Our target is the glycine cleavage system H protein, a small carrier that shuttles reaction intermediates on a lipoyl arm.

Here is its sequence: MLKFTAEHEWLKFEGDIATVGITSHAAEQLGDLVFVELPEVGATFAKDGDAATVESVKAASDVYCPLDGEVVEINQAIVDDPSLVNSDPQGAGWFFKLKLSNAADAETLLDEAAYKELIA

We start from this 89-residue minibinder: SNNFSEEEQEELLRETREFYEEILRENDDPFFRNVAEIMLELIDEYDRTRDDEIFENIARIFFRIIDAYDEKYGGGYTERFRDYIERFQ

This is the structural model for those sequences.
């Protein structure tokens, strides 16, 4: 199941674990990424907490935690090579995996049709 | 924004270019080499356009990258540029 935020994050759900990244729209708006800072495994966040930071040639931006949860995995590959976020934002460019505090919170997020309408 | 004089901006740009050029000459870490390539192109774009927003981005990234560089290599760049960093916002 794929969901989105108005902050241009995508979430791919497998039970109560969500893989989190930024959309291709966000990556294009940011331009070439040069630095990514990810949270620590085991860190807990409320929805909208500052989970990650990205720096591009155009801007510095926070990636907010999209739902309440605990970080259970990070993608070290995008720290080592931030360009993966630009080239494959919804695949190899994923940021972290979040164990949801409440799996029903996914229902509060945008589906793909609603997200496409938001960015049109 | 920043409160640097034109002379200070030119000095910072020169130091930044030299840092990335040295990375491409001496450093074999793919992360630093990729950043150096991107940033030298951005510095060239600033030279052509003189867009203050591009300067701000060059400085922001430089201050972040020297922190990462010093963490890995102990180069002392953050201390060397501390006056610039503290005045930059």
């Amino acid at each position: 199941m794929l969901k989105f935020t108005a902050e241009h994050e995508w979430l791919k759900f497998e039970g109560d674990i969500a893989t989190v990244g930024i959309t291709s729209h966000a990556a294009e708006q940011l331009g070439d990424l040069v630095f990514v800072e990810l949270p620590e495994v085991g860190a807990t966040f409320a929805k909208d907490g500052d989970a990650a930071t990205v720096e591009s040639v155009k801007a510095a931006s926070d990636v907010y935690c999209p739902l309440d949860g605990e970080v259970v995995e990070i993608n070290q590959a995008i720290v080592d090579d931030p360009s993966l976020v630009n080239s494959d934002p919804q695949g190899a460019g994923w940021f972290f995996k979040l164990k949801l505090s409440n799996a029903a919170d996914a229902e509060t997020l945008l589906d793909e049709a609603a997200y496409k309408e938001l960015i049109a | 924004s920043n409160n640097f004089s034109e002379e200070e901006q030119e000095e910072l740009l020169r130091e930044t270019r030299e840092f990335y050029e040295e990375i491409l000459r001496e450093n074999d870490d793919p992360f630093f080499r990729n950043v150096a390539e991107i940033m030298l192109e951005l510095i060239d774009e600033y030279d052509r356009t003189r867009d203050d927003e591009i300067f701000e981005n060059i400085a922001r990234i430089f201050f972040r990258i020297i922190d990462a560089y010093d963490e890995k290599y102990g180069g002392g760049y953050t201390e060397r540029f501390r006056d610039y960093i503290e005045r930059f916002q």

The site spans three stretches of the target: Leu33 to Glu37, Thr53 to Ala60, and Val79 to Ser83. The binder faces them with its second and third helices. All the structures here are computed, and every effect on binding reflects a prediction model's judgment of the interface, with nothing measured. Each step mutates the best binder so far, which we call the baseline.

## Step 1: Two isoleucines

We begin with Ile38Leu and Ile61Val. Both isoleucines rest on the target's Val34, and Ile38 also reaches its Asp32. The variant ranks about level, so the baseline stays. Leu38 keeps only Asp32, while Val61 still meets Val34, suggesting some tolerance for similar hydrophobic side chains.

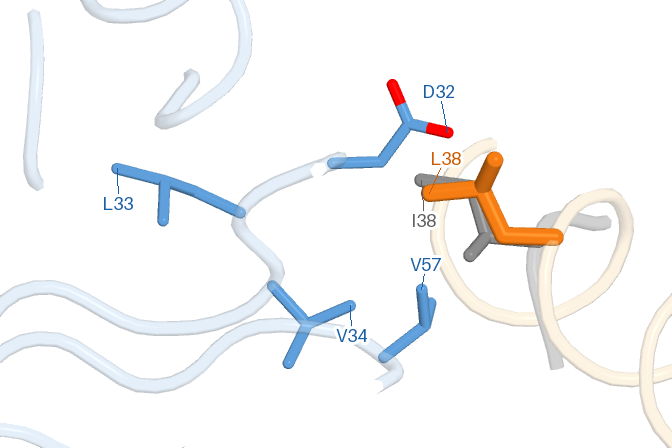
Ile38Leu, with the old side chain gray, the new one orange, and target Asp32, Leu33, Val34 and Val57 blue. In every panel, a dashed line is a polar contact in that particular model; the description keeps to bonds found in a majority of the models.

## Step 2: Position 31

Next, Phe31Gln replaces a ring early in helix 2 that lies against target Phe35, Asp80 and Pro82. This design ranks higher and becomes the baseline.

Gln31 touches the target's Phe35 and Val79 and hydrogen-bonds to its Val36 backbone. Alongside, binder Pro30 gains target Asp80, and binder Phe32 gains target Phe35. An amide can pair with a strand's backbone as a phenyl ring cannot, and that probably helps seat this end of the helix.

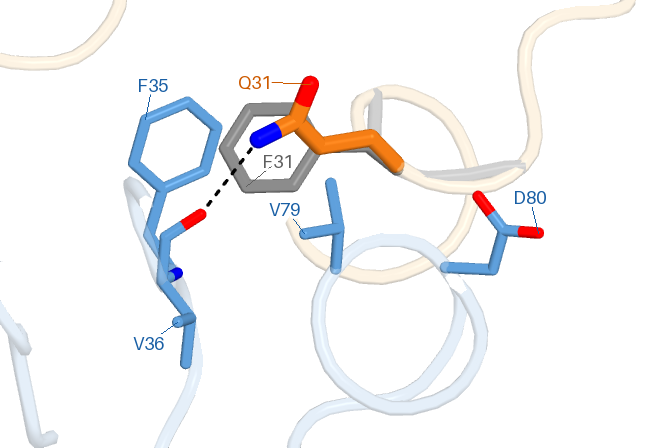
Phe31Gln near target Phe35, Val36, Val79 and Asp80, with the old binder laid onto the new pose.

## Step 3: Along helix 2

Gln31Arg, Ile38Gln and Leu42Phe change that glutamine and the residues covering target Val34 and Val57. The result scores far below the baseline. All three positions keep their partners, so the contacts explain little, though elsewhere binder Phe32 leaves target Phe35 and binder Arg60 loses a backbone bond.

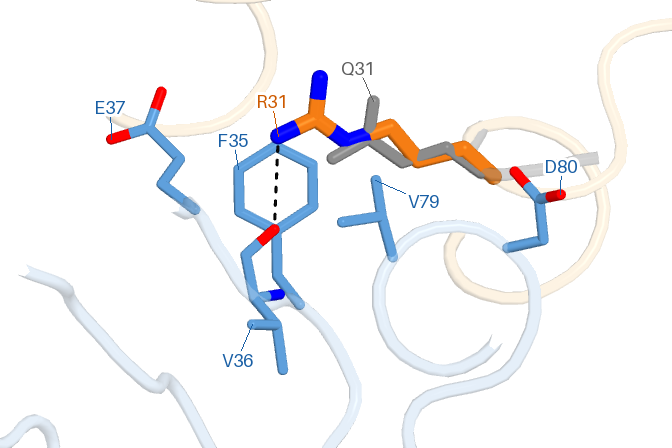
Gln31Arg beside target Phe35, Val36 and Val79.

## Step 4: Across both helices

Now take Phe32Val, Asn57Glu and Ile61Leu. Phe32 touches target Phe35, Asn57 bonds to the backbone of target Val57, and Ile61 meets target Val34 and Val57. The variant ranks far lower and cannot be placed reliably on the target. Losing a ring, or exchanging an amide for a carboxylate that cannot donate a hydrogen bond, could be responsible.

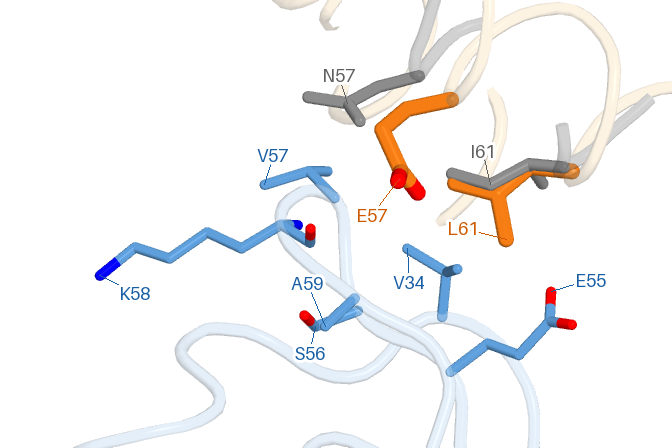
Ile61Leu and Asn57Glu with target Val34, Val57 and Lys58.

## Step 5: Positions 30, 31 and 64

Pro30Asn, Gln31Tyr and Arg64Ala alter the contact with target Asp80, the bond to target Val36 and a salt bridge to target Glu55. We expect a much weaker binder from this prediction. Asn30 has no lasting partner, Tyr31 bonds to the target's Val34 backbone instead, and Ala64 only grazes Glu55. Any of these changes might be costly.

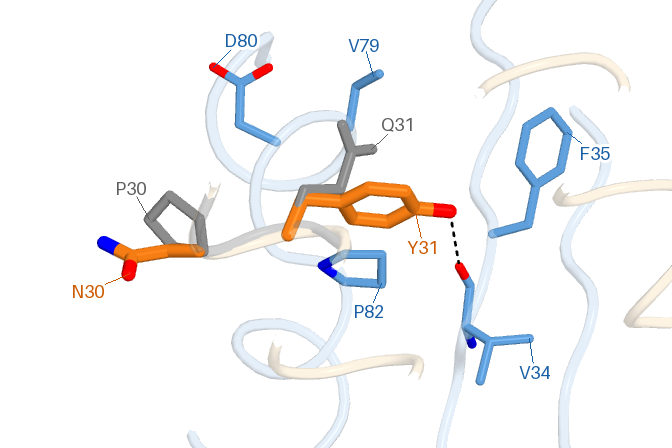
Gln31Tyr and Pro30Asn near target Val34, Asp80 and Pro82, with the old binder laid onto the new pose.

## Step 6: A ring and two arginines

Gln31Phe replaces the partner of target Val36, while Glu56Arg and Asp83Arg change residues without steady target contacts. This one scores below the baseline. Phe31 reaches only target Pro82, and its neighbors Pro30 and Phe32 lose their contacts. Neither new arginine engages the target, so undoing step 2 is the likeliest cause.

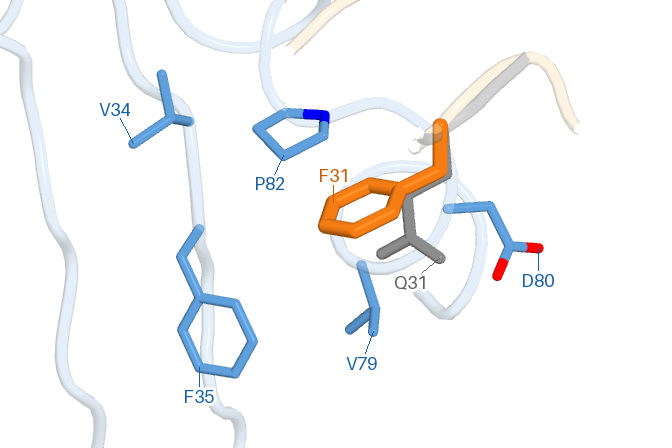
Gln31Phe near target Phe35, Val79 and Pro82, with the old binder laid onto the new pose.

## Step 7: Position 65

Ile65Leu moves just one methyl group in a helix 3 side chain that touches target Phe35. The design ranks far lower. Leu65 still meets the ring, but binder Gln31 loses its bond to target Val36. Shape around Phe35 apparently matters enough to disturb the neighboring helix.

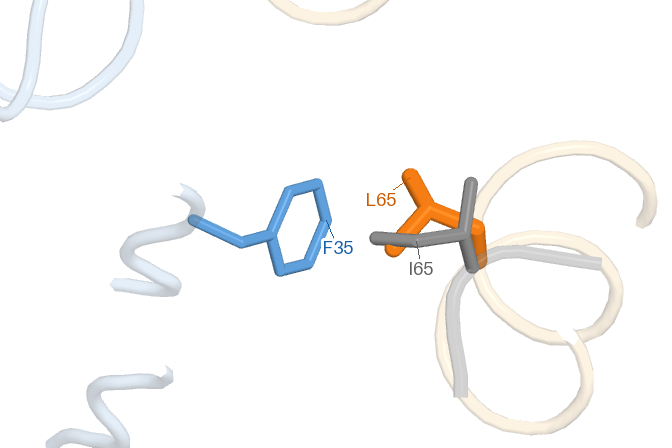
Ile65Leu against target Phe35.

## Step 8: Two tyrosines

Consider Ile38Tyr with Ile61Tyr. Both isoleucines contact target Val34, and Ile61 also touches target Val57. The pair scores far below the baseline, with no dependable binding arrangement. Two bulky rings may be more than the space over these valines can hold.

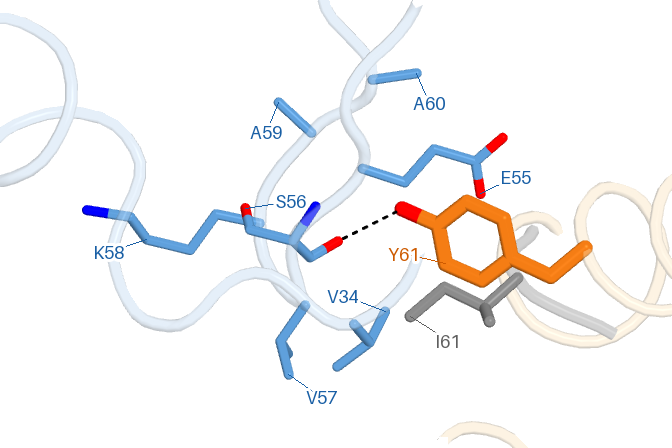
Ile61Tyr with target Val34 and Glu55 through Ala60.

## Step 9: Positions 32, 35 and 60

Here we have Phe32Leu, Val35Ala and Arg60Met. Phe32 and Val35 touch target Phe35, with Val35 also on target Val34. Arg60 forms a salt bridge with the target's Glu55 and bonds to its backbone at Ser56, Val57 and Ala59.

The variant ranks far lower, and its placement is uncertain. Methionine cannot reproduce arginine's polar network, which makes it a plausible culprit, although the mutations are not separated.

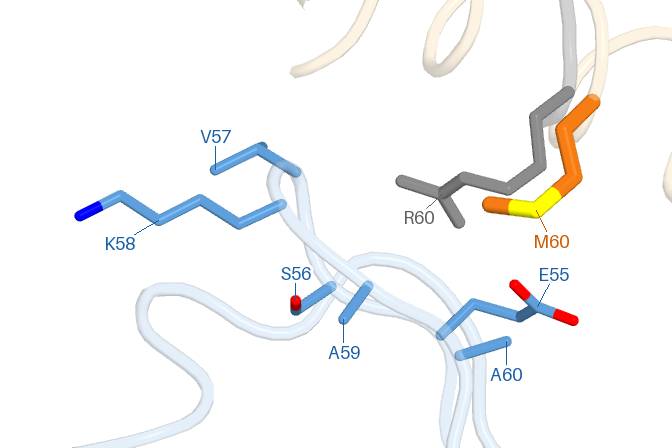
Arg60Met beside target Glu55 through Ala60.

## Step 10: Positions 35 and 65

Val35Ala and Ile65Val trim two side chains that touch target Phe35, the first also touching target Val34. Together they score above the baseline, and we carry both forward.

Ala35 only brushes its two partners, Val65 keeps Phe35, and binder Met39 now reaches Val34, although binder Leu42 and Arg60 lose contacts with target Val57. Smaller side chains may let the helices settle around the target's ring. We cannot credit either mutation alone.

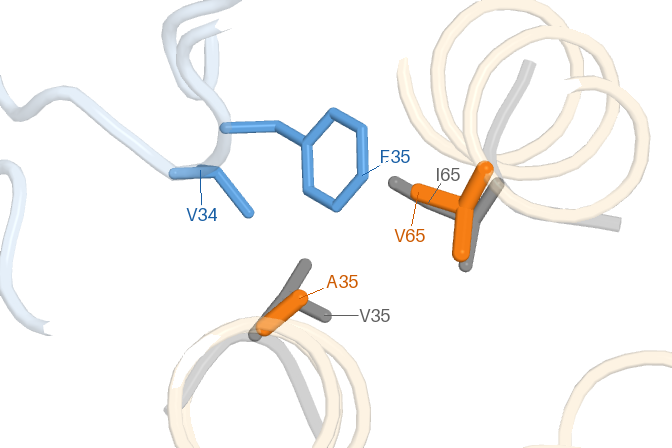
Val35Ala and Ile65Val with target Val34 and Phe35.

## Step 11: Positions 4, 10 and 38

Phe4Tyr and Glu10Arg change residues with no regular target partner, while Ile38Lys changes one resting on target Val34. The result is expected to be a stronger binder, so all three join the baseline.

Lys38 keeps Val34 and adds a hydrogen bond to the backbone of target Leu33, while binder Leu42 regains target Val57. Lysine seems to suit this spot, packing with its carbon chain and bonding with its tip. Tyr4 and Arg10 remain off the interface, though they could contribute indirectly.

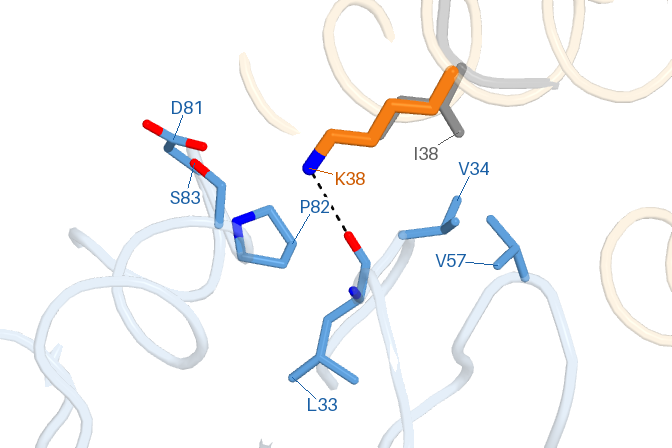
Ile38Lys near target Leu33, Val34 and Val57.

## Step 12: Around the target's ring

Gln31Phe, Ala35Val and Val65Ile restore starting residues at three positions touching target Phe35. This combination ranks far lower. Phe31 now meets target Pro82, Val35 meets target Val34, and Ile65 hardly reaches Phe35. The cluster around the ring seems to come apart, and the bond to target Val36 is gone.

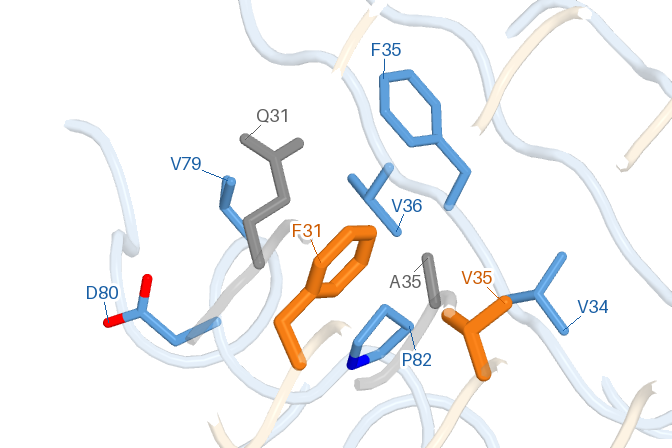
Gln31Phe and Ala35Val with target Val34, Phe35, Val36 and Pro82.

## Step 13: Positions 32, 60 and 68

Phe32Asn and Ala68Val change two more neighbors of target Phe35, and Arg60Val replaces the arginine holding target Glu55 and the nearby backbone. The design scores far below the baseline, with no trustworthy pose. As in step 9, binder Phe32 and Arg60 disappear together, so either loss could be to blame.

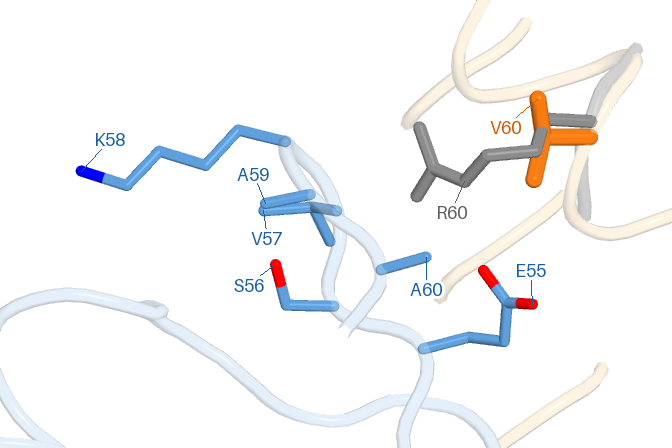
Arg60Val near target Glu55 through Ala60, with the variant laid onto the earlier design's pose.

## Step 14: Positions 30 and 68

Pro30Asn and Ala68Tyr replace residues touching target Asp80 and Phe35, respectively. A much weaker binder is expected. Tyr68 keeps Phe35 and adds a hydrogen bond to target Glu37, but binder Val65 loses the ring and Asn30 scarcely meets Asp80. Crowding by tyrosine, or losing proline's rigidity, may outweigh the new bond.

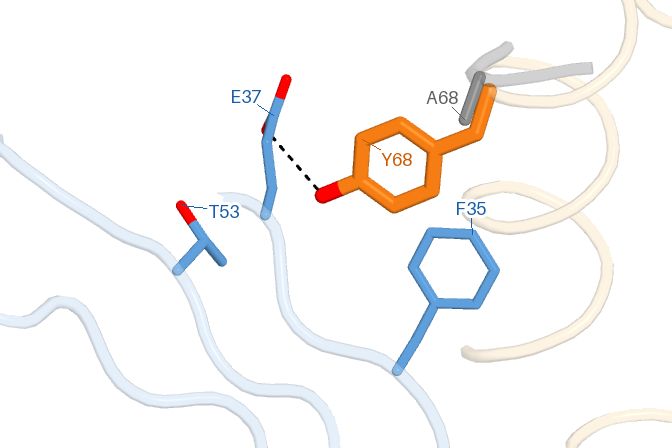
Ala68Tyr with target Phe35, Glu37 and Thr53.

## Step 15: Positions 31, 35 and 65

Gln31Tyr, Ala35Val and Val65Ile revisit the trio from step 12, all on target Phe35. The variant ranks far below the baseline. Tyr31 bonds to the backbone of target Val34, but all three positions leave Phe35, and binder Lys38 loses its backbone bond. As in step 5, tyrosine appears to favor a different seating.

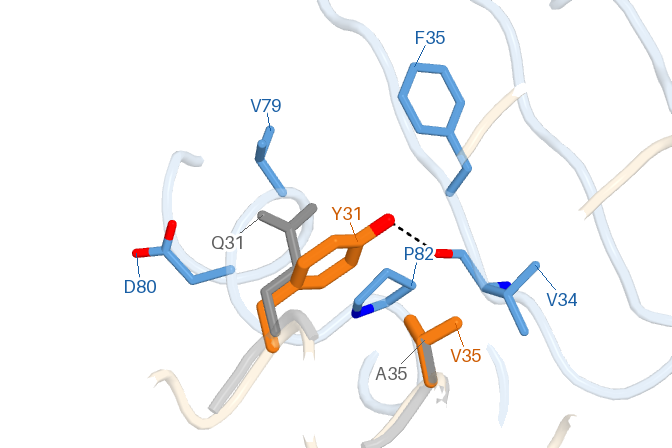
Gln31Tyr and Ala35Val near target Val34, Phe35 and Pro82, with the old binder laid onto the new pose.

## Step 16: Positions 35 and 42

Ala35Leu enlarges a residue facing target Phe35, and Leu42Asp puts a charge where leucine covers target Val57. The pair scores far lower. Leu35 touches target Val34 and Phe35, and Asp42 still meets Val57. However, binder Lys38 loses its backbone bond, binder Met39 leaves Val34, and binder Asp29 approaches the like-charged target Asp80. Extra bulk and a carboxylate against valine are both plausible costs.

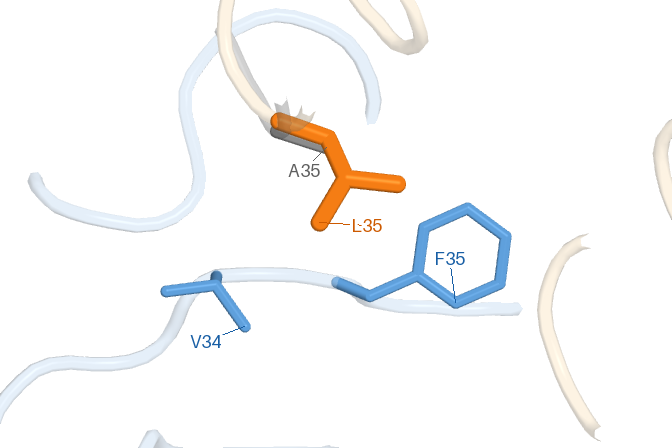
Ala35Leu against target Val34 and Phe35.

## Step 17: Positions 32, 57 and 64

Now come Phe32Trp, Asn57Leu and Arg64Gln. The old residues respectively touch the target's Phe35, bond to its Val57 backbone, and form salt bridges with its Glu37 and Glu55. This design ranks far lower and finds no convincing placement. Leucine's side chain cannot hydrogen-bond and glutamine has no charge, so lost polar contacts may matter, as may tryptophan's size.

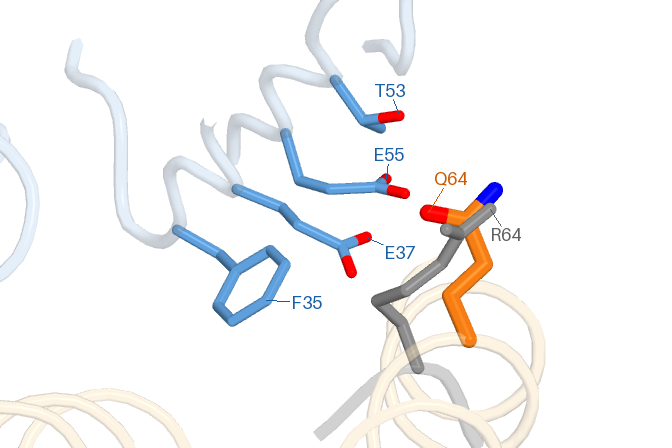
Arg64Gln with target Phe35, Glu37, Thr53 and Glu55.

## Step 18: Positions 30, 38 and 65

Pro30Asn, Lys38Tyr and Val65Ile change the proline on target Asp80, the lysine on target Leu33 and Val34, and the valine on target Phe35. The result scores below the baseline. Asn30 and Ile65 keep those partners, while Tyr38 trades the Leu33 backbone bond for one to target Asp32. It also reaches target Val57, which binder Leu42 gives up, so its new contacts may simply displace useful ones.

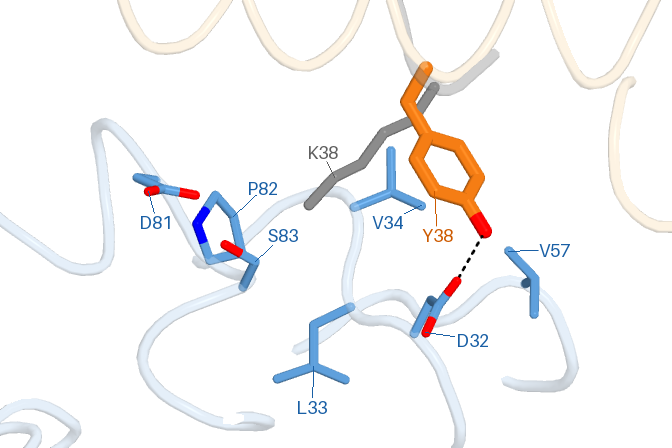
Lys38Tyr near target Asp32, Leu33, Val34 and Val57.

## Step 19: Positions 27, 31 and 38

Asn27Ser changes a loop residue without a steady target contact, while Gln31Glu and Lys38Arg change the residues bonded to target Val36 and Leu33. The variant ranks far lower, with no reliable pose. Glutamate resembles glutamine but lacks its hydrogen-bond donor and brings negative charge to an acidic surface. That is a reasonable suspect, though it is not tested alone.

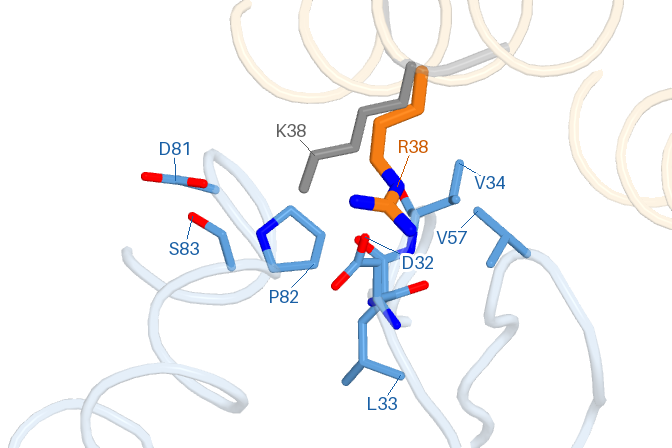
Lys38Arg near target Asp32, Leu33 and Val34, with the variant laid onto the earlier design's pose.

## What the predictions favor

The best design comes from step 11 and ranks far above the start. It carries Phe4Tyr, Glu10Arg, Phe31Gln, Val35Ala, Ile38Lys and Ile65Val.

Its sequence is: SNNYSEEEQRELLRETREFYEEILRENDDPQFRNAAEKMLELIDEYDRTRDDEIFENIARIFFRVIDAYDEKYGGGYTERFRDYIERFQ

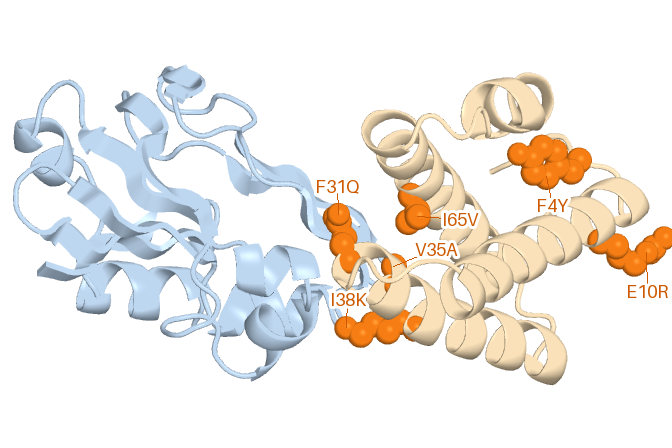
The final complex, with the target pale blue, the binder pale orange, and side chains that differ from the start as orange spheres.

So what does this target want? The predictions favor a close fit around its Phe35, built from the binder's Gln31 and Phe32 and the small Ala35, Val65 and Ala68. Glutamine at 31, bonded to the target's Val36 backbone, has the clearest support, because that mutation ranks higher on its own. Next door, binder Pro30 rests on target Asp80.

Further along, binder Lys38 and Met39 cover target Val34, with the lysine also bonding to backbone, and the hydrophobic Leu42 covers target Val57. On helix 3, the predictions favor keeping Asn57 and Arg60 for backbone bonds, and Arg60 and Arg64 for salt bridges to the target's glutamates, although that evidence comes from combined mutations.

They disfavor aromatic rings at binder position 31 and leucine at 65. They also disfavor combinations that enlarge 35 or 68, remove either interface arginine, or put acids at 31, 42 or 57. Here an added contact seems worth little if it disturbs the fit around the target's Phe35 or the bonds to its backbone.